# Side-chain choices in a minibinder against a Paenibacillus mRNA interferase

The starting design was a 67-residue minibinder with an N-terminal loop and two helices, set against an mRNA interferase from Paenibacillus. All structures were modeled, and the effects on binding are estimates that no experiment has tested.

Target sequence: MIKRGGLFMINYGDGEGSEQQGYRPGLVIQNDVGNEFSPTVIVVAITDGEDKRLMPTHFPIGIKEGMRKPSVVMFEQIRTIDKTRLDYQFGSLTPEILKQMEHPLMISLGLKAAPKPRRKTVTK

Starting binder: DYEIDFESEEDEETFYRKLNATLTFFGERLLEAYEEYAGKDEKKLERLASRTIKDARESIELLILSF

Predicted structure:
Amino acid sequence: MIKRGGLFMINYGDGEGSEQQGYRPGLVIQNDVGNEFSPTVIVVAITDGEDKRLMPTHFPIGIKEGMRKPSVVMFEQIRTIDKTRLDYQFGSLTPEILKQMEHPLMISLGLKAAPKPRRKTVTK
Amino acid sequence: DYEIDFESEEDEETFYRKLNATLTFFGERLLEAYEEYAGKDEKKLERLASRTIKDARESIELLILSF
Repeated sequence: MIKRGGLFMINYGDGEGSEQQGYRPGLVIQNDVGNEFSPTVIVVAITDGEDKRLMPTHFPIGIKEGMRKPSVVMFEQIRTIDKTRLDYQFGSLTPEILKQMEHPLMISLGLKAAPKPRRKTVTK
Repeated sequence: DYEIDFESEEDEETFYRKLNATLTFFGERLLEAYEEYAGKDEKKLERLASRTIKDARESIELLILSF
């Protein structure tokens, strides 16, 4: 059963240019009506996090989420693929984490404006 | 220090959850580097740790700017 939040190994095949290629993990972000009835699914690429700073369109996940190593969900790399490219599911993200991923997704799609001019001090 | 004007309590919660995820991610990267190279290649361990700290700082700065 394909559900939003599912972590799948995906056979991307041979892509063009800088497109994601090969056999790699991905995250299903399509709504579950589409997951049930559409021949395609909308996914987001996941890559390892070695030597990578995190951009606003990225969301980090790791061993706690079912990855073998620190990894990055890249919301600038959204693809619609045929469901037959999904191989097997190796995990699923919690609803809490999926909610937090809305922010980088909306940034990637241009749906999130710059911060409003109200300020609250953040100490780190 | 940084100042962030959150539009709502939901946005503030989203920020802190992503900050926590970010810190966890870089902590896992440091642990992985230590487990792989401590006692084997101390120079590479130092470079990877330094790179991880730099990436973490830059990532947090970008996170803040996105809110």

On the binder's first helix, F25 lay among target G49, L54, P60, P70, S71 and V72, while A21 rested on target F59. The second helix followed the target loop from D51 to P56, and the binder's N-terminal loop ran beside the target's C-terminal tail. Each design below was made from, and compared with, the best one up to that point, called the template.

## D to E at position 1, E to V at position 7

These two loop mutations came out far behind in the prediction. Binder D1 had only grazed target V122 and T123, and binder E7 had brushed target K116 and R118. The variant could not be placed reliably. Valine removed a negative charge near a basic stretch of the target, but such faint contacts do not explain so large a setback.

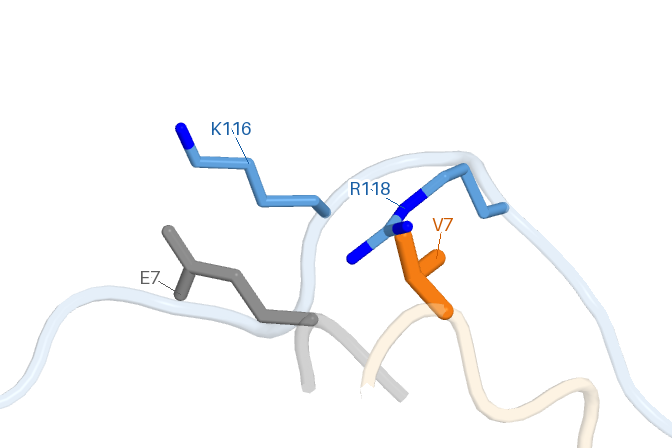
E to V at position 7, overlaid on the earlier pose, with the old side chain gray, the new one orange and target K116 and R118 blue. Throughout, dashed lines are the polar contacts of just the one model drawn; the description keeps to bonds found in a majority of the models.

## A to I at position 21

Isoleucine at position 21 put the design behind in the prediction. The alanine had rested against target F59, and without it no dependable binding arrangement emerged. A bulky, branched side chain probably did not fit where the first helix came this close to the target.

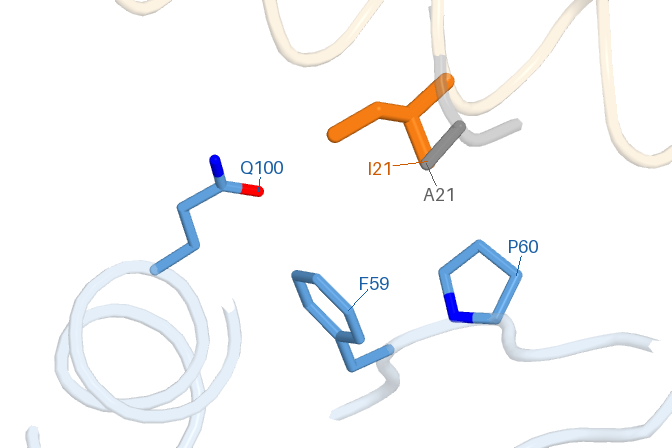
A to I at position 21, with target F59, P60 and Q100.

## K to I at position 18, E to V at position 32

This pair on the first helix came out far ahead in the prediction and became the template. Binder K18 had leaned on target F59 and hydrogen-bonded to the backbone of target P56 and H58; the isoleucine lay against target H103 instead. Binder E32 had hardly reached target K69 and P70, whereas valine settled against that proline.

Nonpolar side chains can cover such rings without the cost of stripping water from a charge. That may explain the gain, although neither mutation was tested alone.

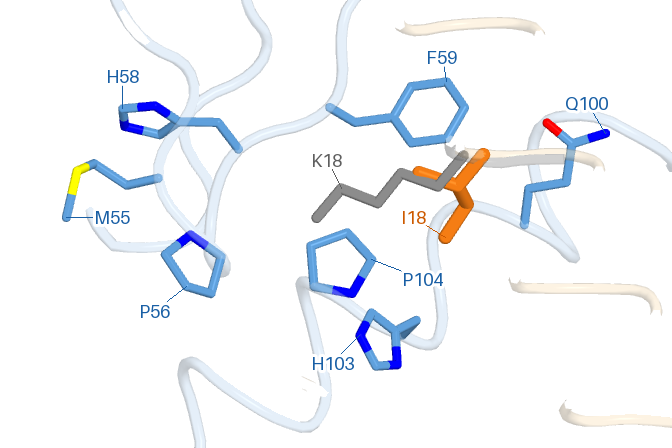
K to I at position 18, with target P56, H58, F59 and H103 among its neighbors.

## D to E at position 5, R to Q at position 29

The prediction placed this combination behind the template. Binder D5 had no lasting contact, and glutamate only skimmed target K120. Binder R29 had hydrogen-bonded to the backbone of target G49 and K52 and touched target D51 and P70. Glutamine kept only the G49 and P70 contacts, perhaps because it was too short to span the loop.

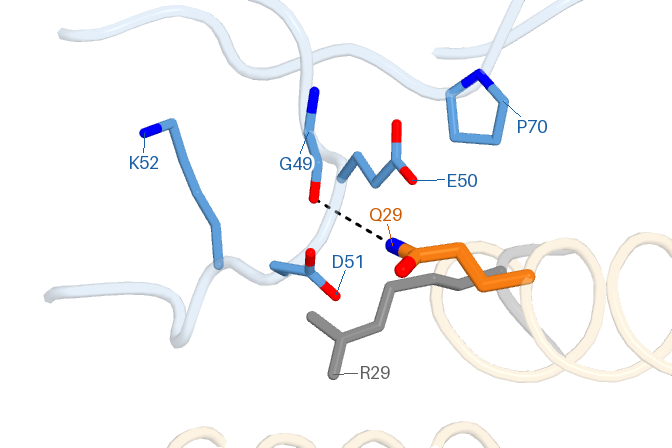
R to Q at position 29, with target G49, D51, K52 and P70.

## D to E at position 5

Alone, glutamate at position 5 came out level in the prediction and was not kept. It brushed target R118, where aspartate had no steady partner. This pointed to the mutation at position 29 as the likely cause of the preceding loss.

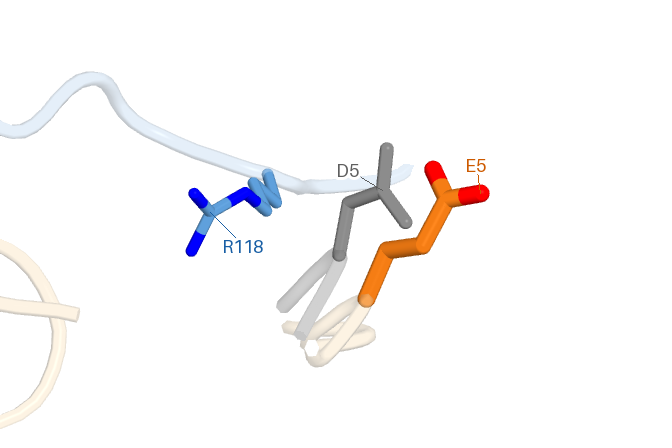
D to E at position 5, beside target R118.

## R to S at position 17, D to T at position 55, L to R at position 62

Together, these mutations fell far behind in the prediction. Binder S17 lost arginine's salt bridge to target E96 but hydrogen-bonded to target Q100. Binder T55 touched target R53, as aspartate had. Binder R62 kept leucine's contacts with target R53, M55 and P56, but brought its positive charge close to that of R53. Repulsion is a plausible cause, though it was not isolated.

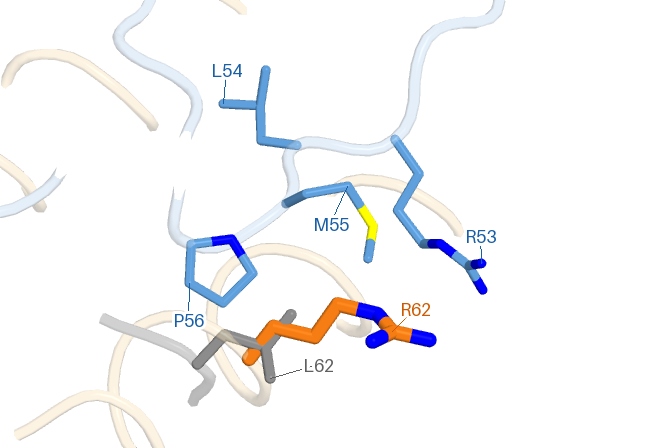
L to R at position 62, with target R53 through P56.

## R to G at position 17

With glycine at position 17, the design came out ahead in the prediction and took over as template. The arginine had paired with target E96 and rested on target Q100, which glycine scarcely reached. Elsewhere, binder D11 gained a salt bridge to target K112, and binder A21 regained contact with target F59.

Glycine usually destabilizes a helix, and the local contacts do not explain the gain. Removing the long side chain may have let the helix settle differently.

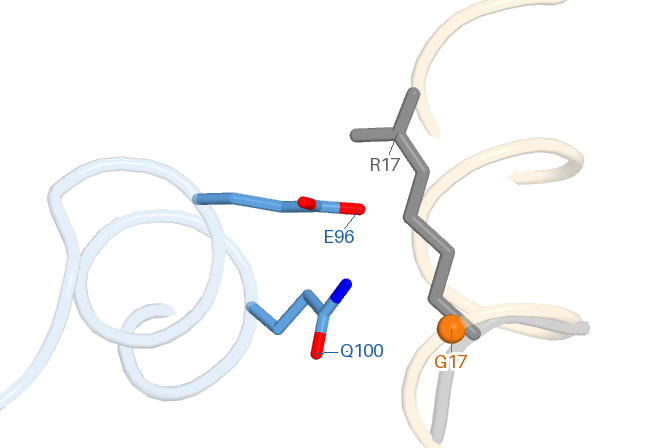
R to G at position 17, with target E96 and Q100.

## Y to L at position 2, I to S at position 4, L to K at position 48

These three mutations moved the design ahead in the prediction, and all were carried forward. Binder positions 2 and 4 had no persistent target contact before or after. On the second helix, L48 had barely met target E50 and D51, while lysine formed salt bridges with both. Matching this acidic patch seems the likeliest benefit, although the loop mutations may have contributed.

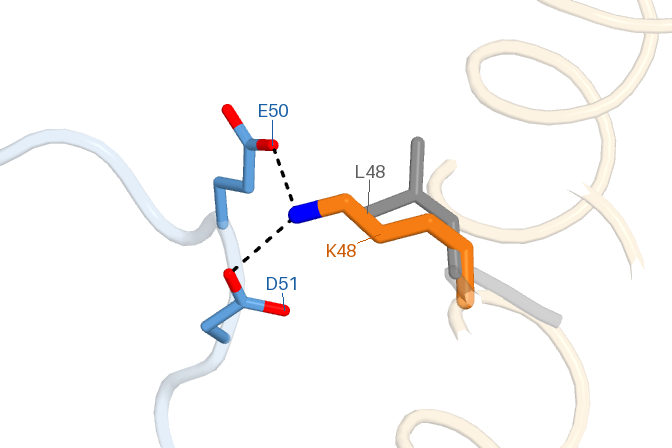
L to K at position 48, with target E50 and D51.

## E to D at position 58

Aspartate at position 58 left the prediction essentially unchanged, and the template stayed. The shorter side chain still touched target R53 but lost glutamate's salt bridge to it, suggesting that this bridge contributed little.

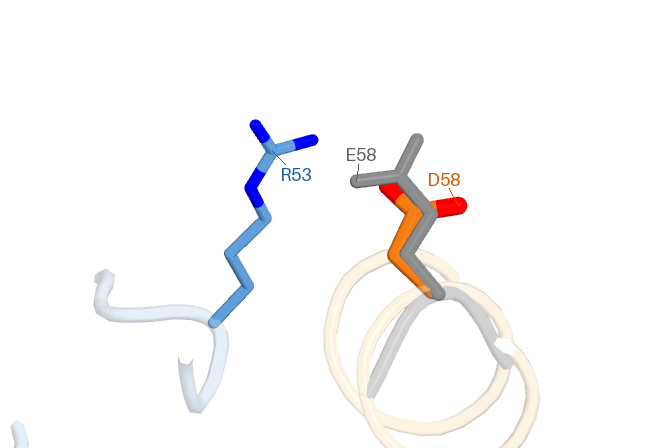
E to D at position 58, beside target R53.

## R to N at position 29, L to F at position 62

This design came out about even in the prediction and was not adopted. Binder N29 still met target P70, but lost arginine's contact with target D51 and its bonds to the backbone of target G49 and K52. Binder F62 kept leucine's contacts with target M55 and P56 and added target R53. The larger ring may have offset a loss at position 29, or both effects may have been small.

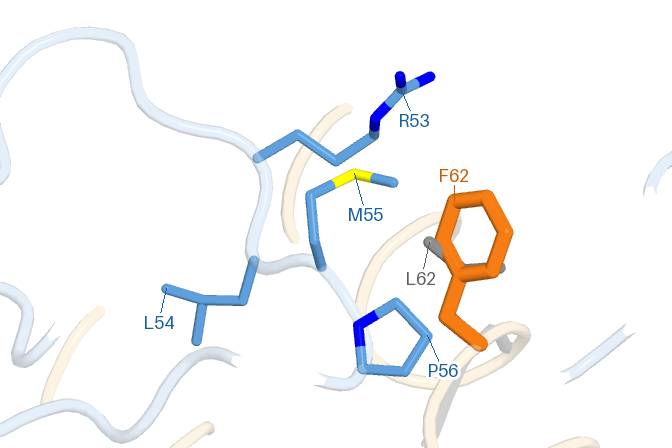
L to F at position 62, with target R53 through P56.

## G to S at position 17, F to M at position 25, V to Y at position 32

The prediction put this trio far behind. Binder S17 hydrogen-bonded to target Q100, which glycine had only grazed. Binder M25 retained target L54, P60 and P70 but lost target G49, S71 and V72, and binder Y32 gave up valine's contact with target P70. Thinner nonpolar packing around that proline probably hurt, though the blame cannot be divided among the three.

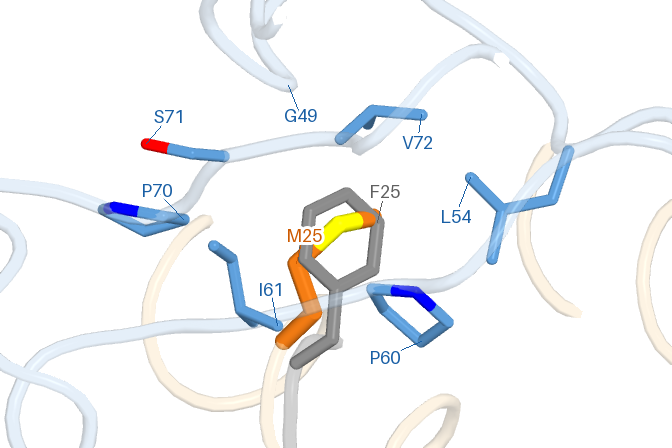
F to M at position 25, with target G49, L54, P60, P70, S71 and V72.

## F to I at position 25, K to Q at position 48, F to Y at position 67

These substitutions landed far behind the template in the prediction. Binder I25 touched target P60, I61 and P70, losing the ring's reach to target G49, L54, S71 and V72. Neutral binder Q48 lost the salt bridges to target E50 and D51. Binder Y67 kept phenylalanine's contact with target H103 and added a hydrogen bond, which apparently could not make up for the lost packing and charge pairing.

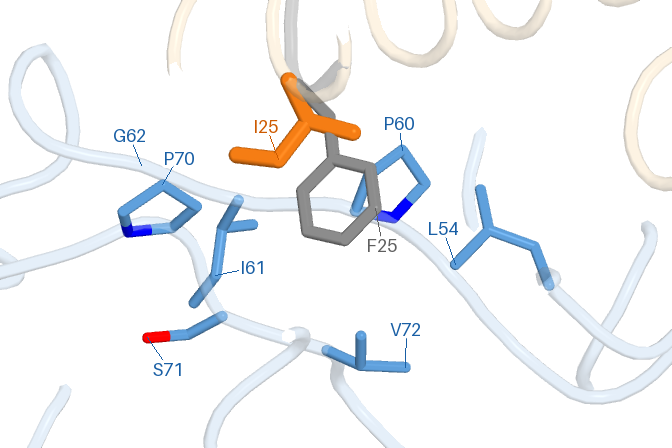
F to I at position 25, with target L54, P60, I61, P70 and V72.

## E to Q at position 58

Glutamine at position 58 came out level in the prediction, so glutamate remained. The amide lay against target R53 without the salt bridge. As with aspartate, the bridge seemed dispensable, possibly because water competes well for charges at a surface.

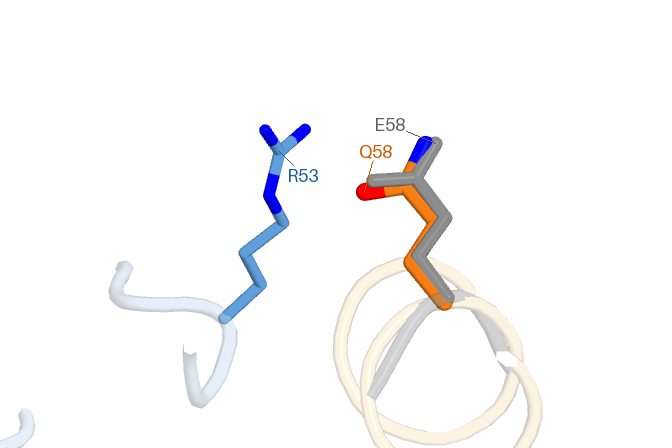
E to Q at position 58, beside target R53.

## D to G at position 1

Glycine at the N-terminus made no appreciable difference to the prediction and was not retained. Neither residue held a steady target contact. Binder L65 lost its contact with target P115, at no evident cost.

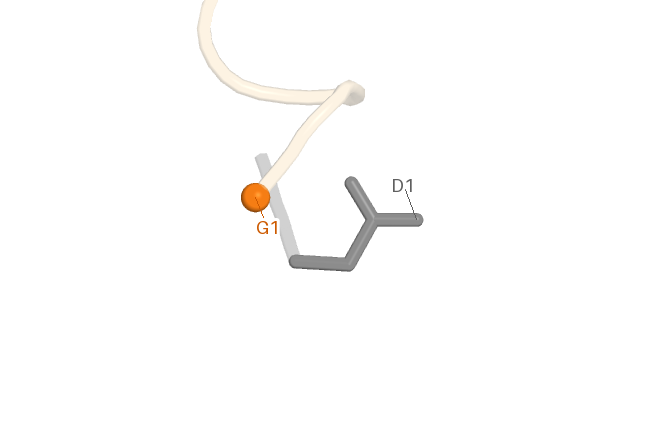
D to G at position 1, with no target residue near enough to draw.

## F to L at position 25

Leucine at position 25 came out behind in the prediction. It preserved contacts with target L54, P60 and P70 but lost target G49, S71 and V72, just as methionine had. Binder R29 also lost touch with target D51. This single mutation isolated position 25: nonpolar character alone seemed insufficient, and the broad, flat ring probably filled the site better.

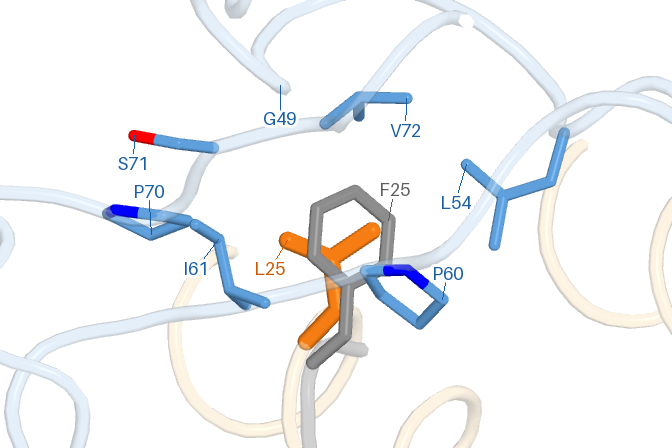
F to L at position 25, with target G49, L54, P60, P70, S71 and V72.

## D to Q at position 55

The design with glutamine at position 55 roughly tied with the template in the prediction and was set aside. Aspartate had rested against target K52 and R53. Glutamine kept both and added hydrogen bonds to target D51 and the backbone of target K52. Meanwhile, target D51 switched its salt bridge from binder K48 to binder R51, so the polar network seems to have rearranged without net benefit.

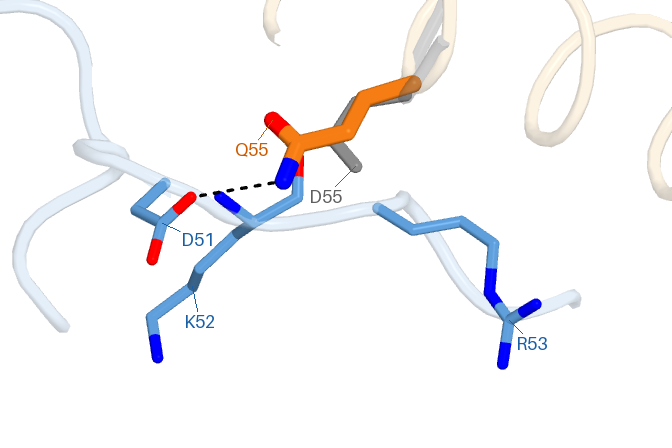
D to Q at position 55, with target D51, K52 and R53.

## E to I at position 10, I to E at position 18

This exchange finished behind in the prediction. Binder E10 had formed a salt bridge with target K99, whereas isoleucine found no stable partner. Binder E18 kept isoleucine's contacts with target F59 and H103 and hydrogen-bonded to the histidine. The bridge from binder D11 to target K112 also disappeared. Lost charge pairs, a carboxylate beside a nonpolar ring, or both could account for the result.

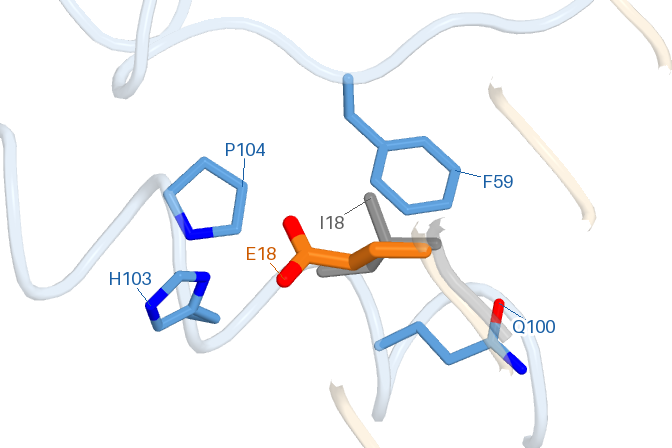
I to E at position 18, with target F59, Q100, H103 and P104.

## The resulting design

The best design overall came out far ahead of the start in the prediction. It carried Y to L at position 2, I to S at position 4, R to G at position 17, K to I at position 18, E to V at position 32 and L to K at position 48.

Final binder: DLESDFESEEDEETFYGILNATLTFFGERLLVAYEEYAGKDEKKLERKASRTIKDARESIELLILSF

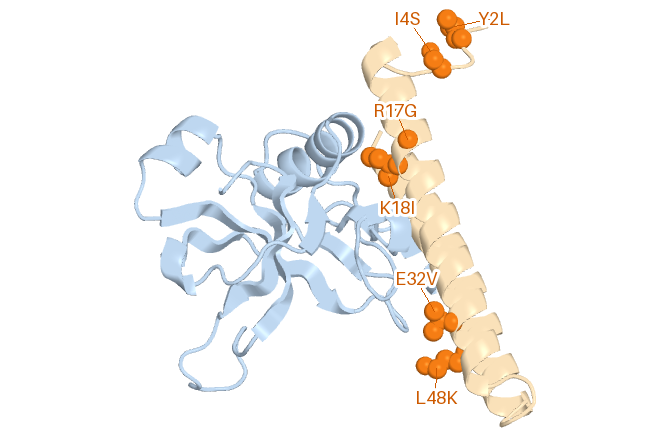
The final complex, with the target pale blue, the binder pale orange and side chains that differ from the start as orange spheres.

## What this target wants from a binder

The predictions favored a nonpolar face on the first helix, centered on a phenylalanine at position 25 among target L54, P60, P70 and V72. They preferred a small alanine at position 21 against target F59, and glycine over arginine at position 17. Binder I18 and V32, favored as a pair, extended the face toward target H103 and P70.

Around that core, the favored design matched the target's polar groups. Binder R29 reached the backbone of target G49 and K52, binder K48 met acidic target E50 and D51, and binder E10 and D11 paired with target K99 and K112. Support for these came from combined mutations and is less direct. Position 62 accommodated leucine or phenylalanine over target M55 and P56, while positions 1, 5, 55 and 58 tolerated the single substitutions tried.

The predictions argued against extra bulk at position 21 and against replacing the ring at position 25 with an aliphatic chain. More tentatively, they disfavored a charge at position 18 and a positive side chain at position 62, beside target R53.